# Antibody Fv variants against the cellobiose-specific IIB component of the bacterial PTS

Target sequence: MKILLACAGGMSTGMLVTKMKEVAKSQNLVAEIEAYGISELEEHVAGADVILLGPQMGFQKAEVAQKYPAIPIEVIDMFDYGMMNGEKVLQLALSKIQK

Starting Fv: VH: QVQLVQSGAEVKKPGASVKVSCKASGYTVTSYIMHWVRQAPGQGLEWVGMIFFKDGKAFYAQKFRGRVTMTRDTSISTAYMELSRLRSDDTAVYYCARSLSRDSPSIFAYWGRGTLVTVSS VL: QAVLTQPPSVSGAPGQRVTISCTGSSSDMPEDGFVHWYQQLPGTAPKLLIYGNNYRASGVPDRFSGSKSGTSASLAITGLQAEDEADYYCQSTDDSDVDQVFGGGTQLTVL

The predicted pose of the binder on its target:
Amino acid sequence: MKILLACAGGMSTGMLVTKMKEVAKSQNLVAEIEAYGISELEEHVAGADVILLGPQMGFQKAEVAQKYPAIPIEVIDMFDYGMMNGEKVLQLALSKIQK
Amino acid sequence: QVQLVQSGAEVKKPGASVKVSCKASGYTVTSYIMHWVRQAPGQGLEWVGMIFFKDGKAFYAQKFRGRVTMTRDTSISTAYMELSRLRSDDTAVYYCARSLSRDSPSIFAYWGRGTLVTVSS
Amino acid sequence: QAVLTQPPSVSGAPGQRVTISCTGSSSDMPEDGFVHWYQQLPGTAPKLLIYGNNYRASGVPDRFSGSKSGTSASLAITGLQAEDEADYYCQSTDDSDVDQVFGGGTQLTVL
């Protein structure tokens, strides 16, 4: 499965992705987890099973959903993002894929 | 229509605490984040922190950690900010501000009128 | 102290164009992040003007516009009017995606 995060980037994004990968490994899940800025999203969206928007991207949820209508879109909870809660963010992604 | 009604002005001595309230109406409070922003006289805006009404989780700006507590009472749609160990440079107008939407948590679309807190000996 | 840098003041004549800059470090204003702008008239609370770099809030005239490139953002006001005389603040979210940071504010004077 391919989980794509669309975020502003920076240290907190890299740490969140690292924590998500650790949880996925501990659960024996085969997942490709990548984060990109808004400007890079179109170059990497191919084959994505879900797009998670960073909380700062949430105002664009409808526009992103219209651009990629075949891919589930969801906004990451700001407090889960800020706490770098990789488990909750991974579970959000899985909940949208397994629908 | 969204309305944010704040408590009245407060005068405090150094070392005291103040608790400012912000009563919300015109929307479902449990779906939104409430921010607190202050402005010292003649100065700019400074973010103090935020609270999510649904579960009461809060984040505070590093400068205020250990001195600020944000709470809410969903039954009366009211958010609170308490600042302790007050000093003269805490004199400011304290605003509550609601996010633009549930998906736009960091865009401050609706503002209270502010509460002046004056700290003087 | 302000986290984002804005000029303390700008001025323009009625009908002119002015711009207000807002800059920060990449940690305080991430390159792929967003800047929001607020107008504060004397004695009033701030009002949302521009969000997400370039979206106008409801009721804001199209003579107000915003842009962002990297860690530098700009608010432009064309057709300057006397009622535009106010303080203007930029705001972003830092690279933790939680902490909100403001510029120091810019006092706009219409001459």

The site on this phosphotransferase system protein spans several loops and helices. In the starting design, CDR-H2 covers the target's hydrophobic patch of Met78, Phe79, Gly82 and Met83. CDR-H3 and the light chain surround the loop from Pro55 to Gln60, and the light chain also reaches Ala8 and Ser12.

Binder residues carry H: or L: for the heavy or light chain, target residues have no prefix, and numbering is sequential along each chain. Nothing here is measured: the structures are models, and each outcome comes from scoring a predicted interface.

## CDR-H3 and the light chain around the target's Gln56 and Phe59

Variant 1, H:D103F/H:I107V, makes the modelled interaction far weaker than that of the start. Originally, H:Asp103 lies against Gly58 and Val75 and shares a backbone hydrogen bond with Phe59, while H:Ile107 touches Phe59. The variant cannot be placed reliably on the target, so its contacts are unknown, and neither change can be singled out.

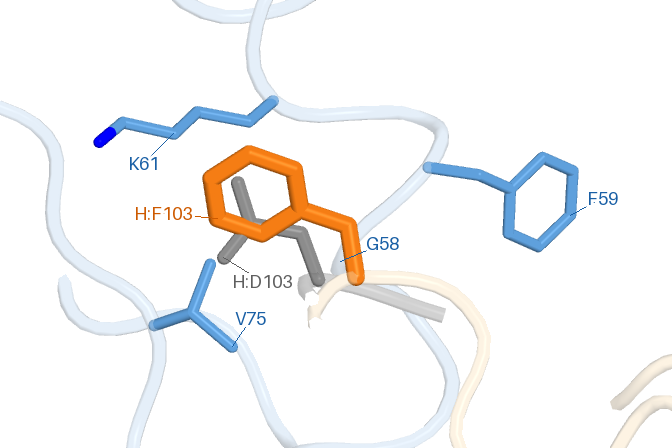
H:D103F near Gly58, Phe59, Lys61 and Val75, with the old side chain gray, the new one orange and target residues blue. Here and below, any dashes link polar atoms that lie close in one sampled model; the text counts only contacts that most of the models share.

Variant 2, H:D103F/L:F34T, is also far inferior to the start by the score. It removes the ring of L:Phe34, which contacts Gln56, Met57, Phe59 and Gln60, and again no dependable placement emerges. Suspicion falls on the shared, bulky H:Phe103, although that change is never tested alone.

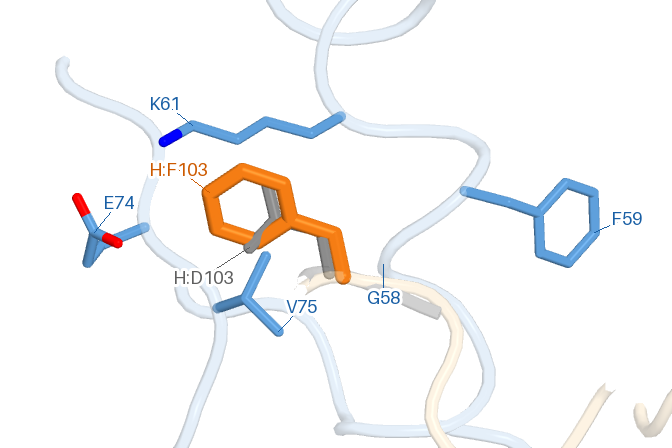
H:D103F with the target's Gly58, Phe59, Lys61, Glu74 and Val75.

With variant 3, H:A58T/L:D97G, the modelled interaction gets stronger, and this becomes the best design so far. H:Thr58 only grazes Phe79, as the alanine does. L:Gly97 keeps the backbone hydrogen bond to Gln56 but gives up the aspartate's hydrogen bond and packing with Tyr81. Elsewhere, H:Asp103 gains a salt bridge to Lys61, and L:Asp32 is no longer close to the like charge of Glu40. The benefit may come from a small resettling that improves the electrostatics.

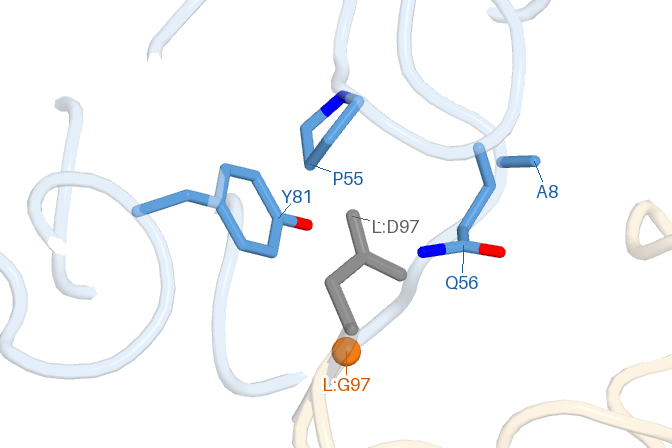
L:D97G beside the target's Ala8, Pro55, Gln56 and Tyr81.

## The target's Phe79 patch and the stretch from Gly58 to Glu63

Variant 4, H:M50W/H:F52D, scores about level with variant 3 and is not kept. H:Trp50 contacts Met78 and Phe79 just as the methionine does. H:Asp52 loses the phenylalanine's contact with Phe79 and sits near the negative Asp77. Gains elsewhere, including a hydrogen bond from H:Ser104 to the Phe59 backbone, may offset losses such as the contact between H:Ile33 and Phe79.

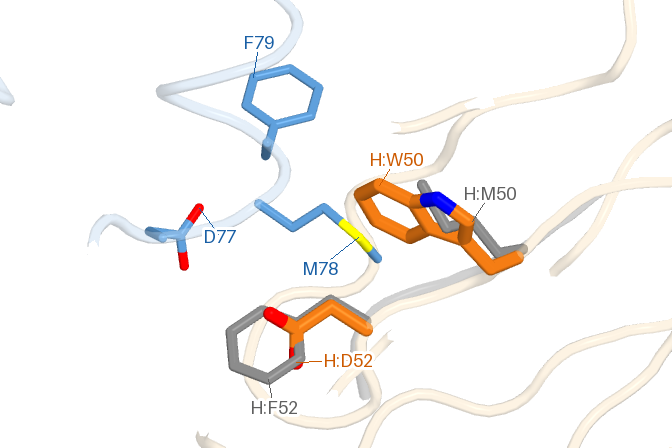
H:M50W/H:F52D facing the target's Asp77, Met78 and Phe79.

Variant 5, L:Y55K, leaves the modelled interaction essentially unchanged, so variant 3 stands. The lysine still touches Phe59 and replaces the tyrosine's hydrogen bond to Glu63 with a salt bridge. Against that, H:Met50 loses Phe79 and H:Asp103 loses its backbone bond to Phe59, which may cancel the benefit.

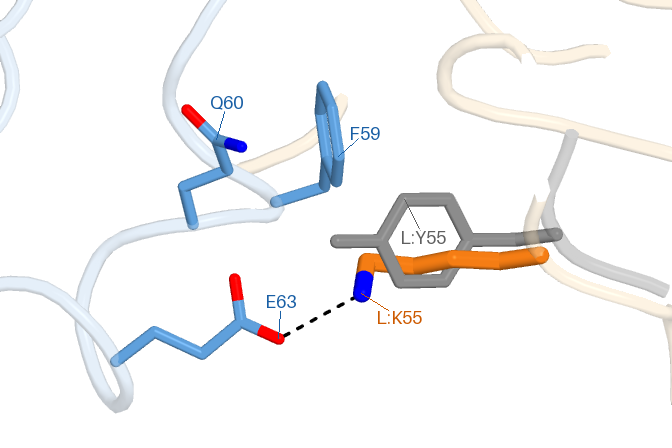
L:Y55K next to the target's Phe59, Gln60 and Glu63.

Variant 6, H:F52D alone, is superior by the score and is carried forward. Here H:Asp52 keeps contact with Phe79, despite the nearby Asp77. H:Lys57 gains a salt bridge to Asp80 and H:Ser104 bonds to the Phe59 backbone, while H:Ser106 and L:Thr93 lose hydrogen bonds to Gln56. The new pairings plausibly outweigh these losses and the repulsion. Variant 4 differs only by H:Trp50, so that larger residue appears to erase the gain.

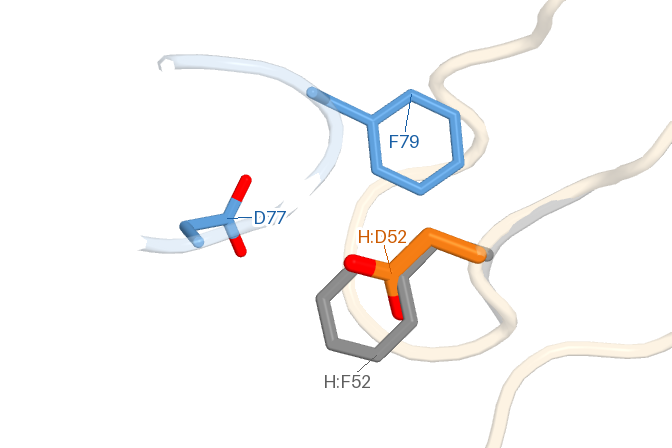
H:F52D with the target's Asp77 and Phe79.

In variant 7, H:S104I, the modelled interaction gets weaker than in variant 6. Isoleucine rests against Gly58 and Phe59 but has no hydroxyl to offer the Phe59 backbone. The salt bridge from H:Lys57 to Asp80 also goes, along with the contacts of H:Ile33 with Phe79 and H:Asp103 with Gly58. A bulkier, nonpolar residue here seems to unsettle the wider fit.

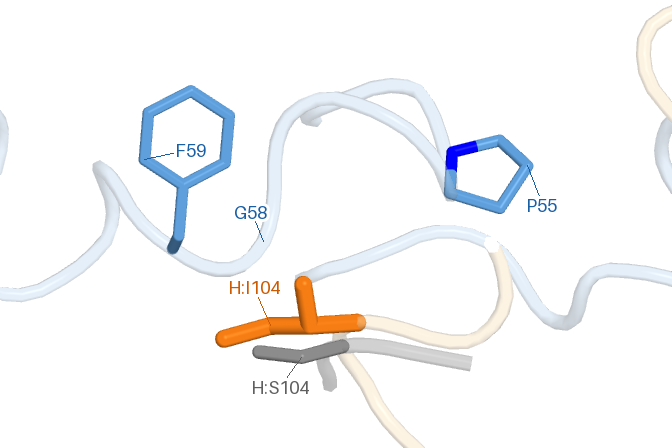
H:S104I against the target's Pro55, Gly58 and Phe59.

Variant 8 makes L:Y55K on variant 6, and the modelled interaction strengthens, giving a new best design so far. Lysine again trades a hydrogen bond to Glu63 for a salt bridge and stays against Phe59, but this time nothing is lost elsewhere. Since variant 5 differs only in lacking H:F52D, the value of this charge pair apparently depends on the rest of the interface.

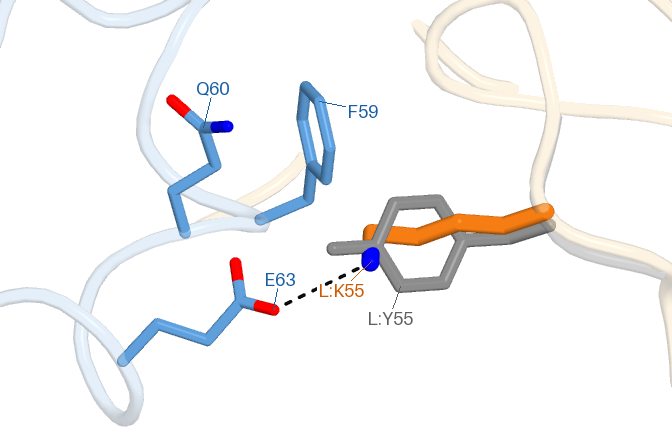
L:Y55K shown with the target's Phe59, Gln60 and Glu63.

## CDR-H3 and CDR-L3 between the two target surfaces

Variant 9, H:R102Y/H:P105V, falls far below variant 8 by the score. Beforehand, H:Arg102 has no stable target contact, and H:Pro105 bridges Pro55 and Met78. Afterwards the Fv sits differently, with H:Tyr102 against Gln56 and Tyr81, and H:Val105 against Gly82 and Met83. Losing the rigid proline may reshape the loop, though the two changes cannot be separated.

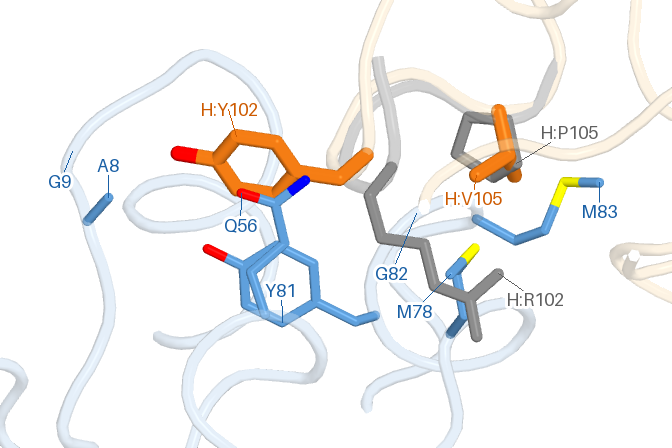
H:R102Y/H:P105V near the target's Gln56, Met78, Tyr81, Gly82 and Met83, with the old binder overlaid on the new pose.

Variant 10, H:P105D, greatly weakens the modelled interaction. Aspartate reaches Met78 but not Pro55. Its neighbours suffer too: H:Asp103 loses its salt bridge to Lys61, and H:Ser104 its packing with Phe59. Both replacements of H:Pro105 fit the idea that its ring shapes CDR-H3 while filling a nonpolar spot.

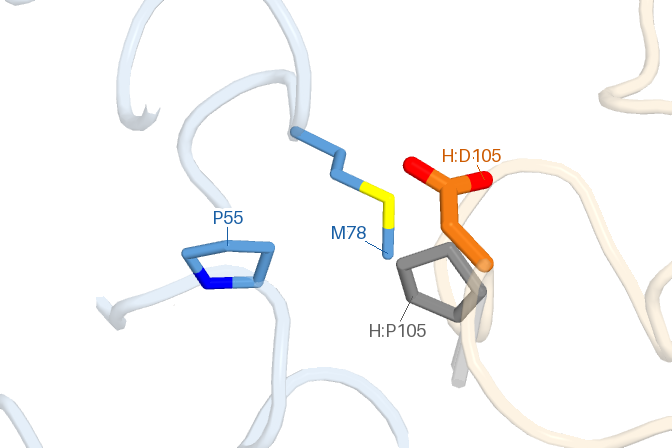
H:P105D beside the target's Pro55 and Met78.

For variant 11, H:M50W/H:S104D, the score is far inferior to that of variant 8. The Fv adopts another pose, in which H:Trp50 keeps Phe79 but loses Met78. H:Asp104 leaves the serine's partner, Phe59, for Gly10 and the backbone of Met11. Either extra bulk or extra charge could be responsible.

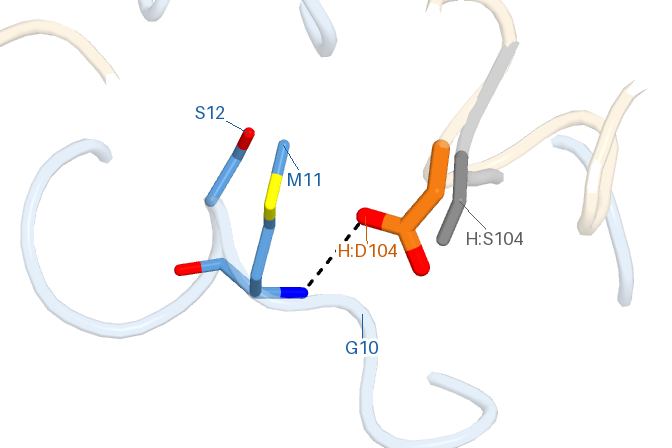
H:S104D near the target's Gly10, Met11 and Ser12, with the old binder overlaid on the new pose.

Variant 12, L:V98G, gives a much weaker modelled interaction, and variant 8 remains the best design so far. L:Val98 sits against Gly82, whereas glycine merely brushes Met78. That lost contact hardly explains so large a drop. Added flexibility from a second glycine beside L:Gly97 may contribute.

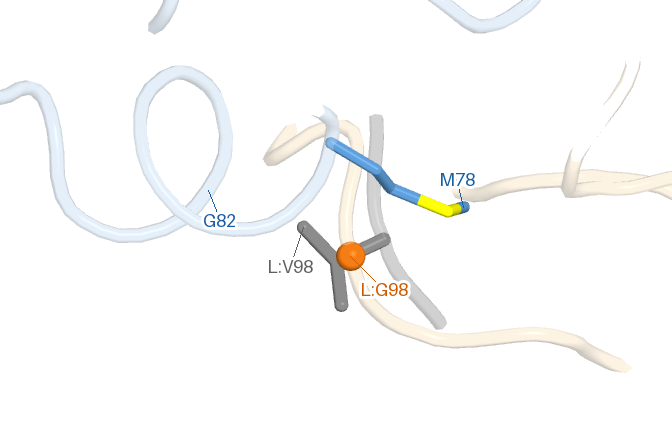
L:V98G with the target's Met78 and Gly82.

## The heavy chain along the target's Met78 to Met83

Variant 13, H:F59M/H:S106L, is superior to variant 8 by the score, and both changes are kept. H:Met59 covers Phe79, Gly82 and Met83, as the phenylalanine does. H:Leu106 rests against Gln56 and Met78, where serine scarcely reaches Met78, and H:Asp103 loses contact with Gly58. The leucine's added packing is a plausible cause, but neither change is tested alone.

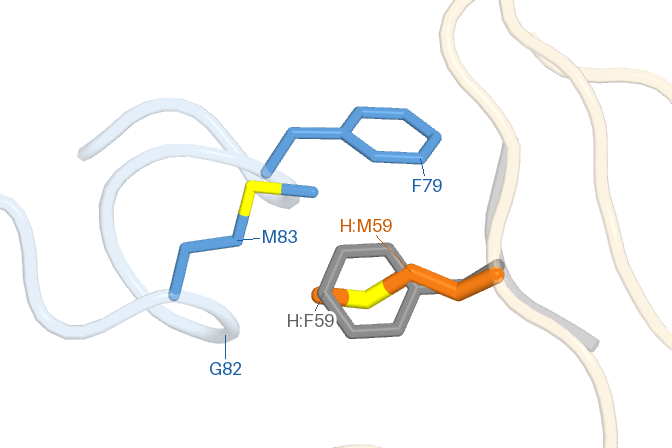
H:F59M over the target's Phe79, Gly82 and Met83.

Variant 14, H:M59L/H:S104T, roughly ties with variant 13 by the score and is set aside. H:Leu59 holds Phe79 and Met83 but loses Gly82. H:Thr104 touches Gly58 and Phe59 without the serine's hydrogen bond. That bond therefore looks dispensable here, and isoleucine's earlier penalty may owe more to size or lack of polarity.

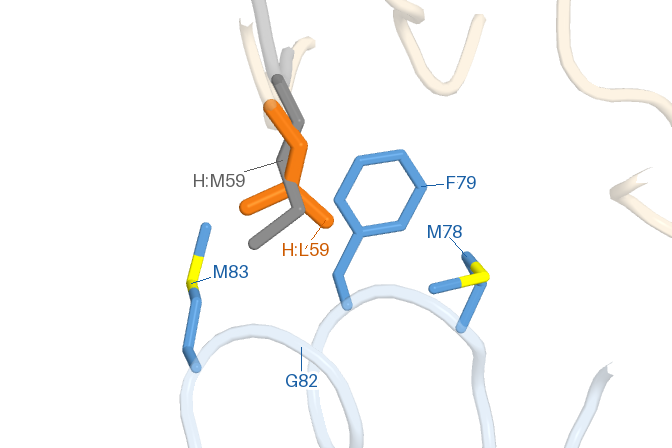
H:M59L among the target's Met78, Phe79, Gly82 and Met83.

After variant 15, H:T58A, the modelled interaction is about as strong as before, so threonine stays. Either residue only skims Phe79 and Met83. Elsewhere, H:Lys54 gains a salt bridge to Asp77 and H:Ile33 loses Met78. This neutral reversal suggests that L:D97G drives the gain in variant 3, although the background now differs.

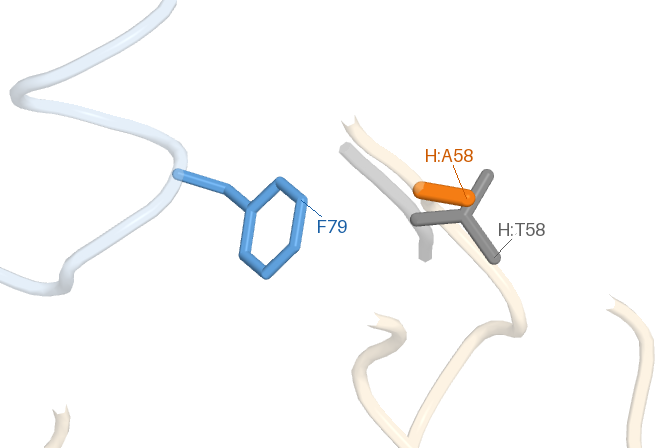
H:T58A near the target's Phe79.

## The interface as a whole

Variant 13 is the best overall, with a modelled interaction far stronger than that of the start and a confidently predicted interface. It carries H:F52D/H:A58T/H:F59M/H:S106L/L:Y55K/L:D97G.

Final Fv: VH: QVQLVQSGAEVKKPGASVKVSCKASGYTVTSYIMHWVRQAPGQGLEWVGMIDFKDGKTMYAQKFRGRVTMTRDTSISTAYMELSRLRSDDTAVYYCARSLSRDSPLIFAYWGRGTLVTVSS VL: QAVLTQPPSVSGAPGQRVTISCTGSSSDMPEDGFVHWYQQLPGTAPKLLIYGNNKRASGVPDRFSGSKSGTSASLAITGLQAEDEADYYCQSTDDSGVDQVFGGGTQLTVL

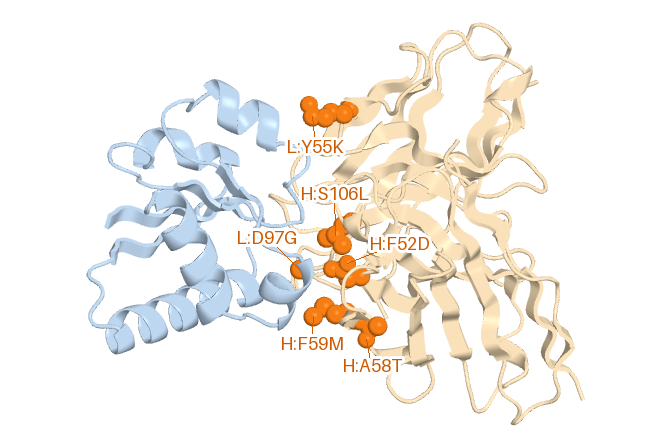
The final complex, with the target pale blue, the binder pale orange and side chains that differ from the start as orange spheres.

The predictions favor nonpolar cover over two target surfaces. H:Ile33, H:Met50 and H:Met59 meet the patch from Met78 to Met83, while H:Ile107, L:Phe34 and L:Tyr51 gather around the target's Phe59. H:Pro105 and H:Leu106 span the two.

Around this core, they favor H:Asp103 opposite Lys61 and, once H:Asp52 is present, L:Lys55 opposite Glu63. They also favor a small, uncharged polar residue at H:104, glycine at L:97 and valine at L:98. Alanine and threonine serve about equally at H:58.

The changes to avoid, on these predictions, are replacing H:Pro105, stripping the side chain from L:Val98, and placing isoleucine at H:104 or tryptophan at H:50. Phenylalanine at H:103 and aspartate at H:104 are also suspect, though each appears only alongside another change.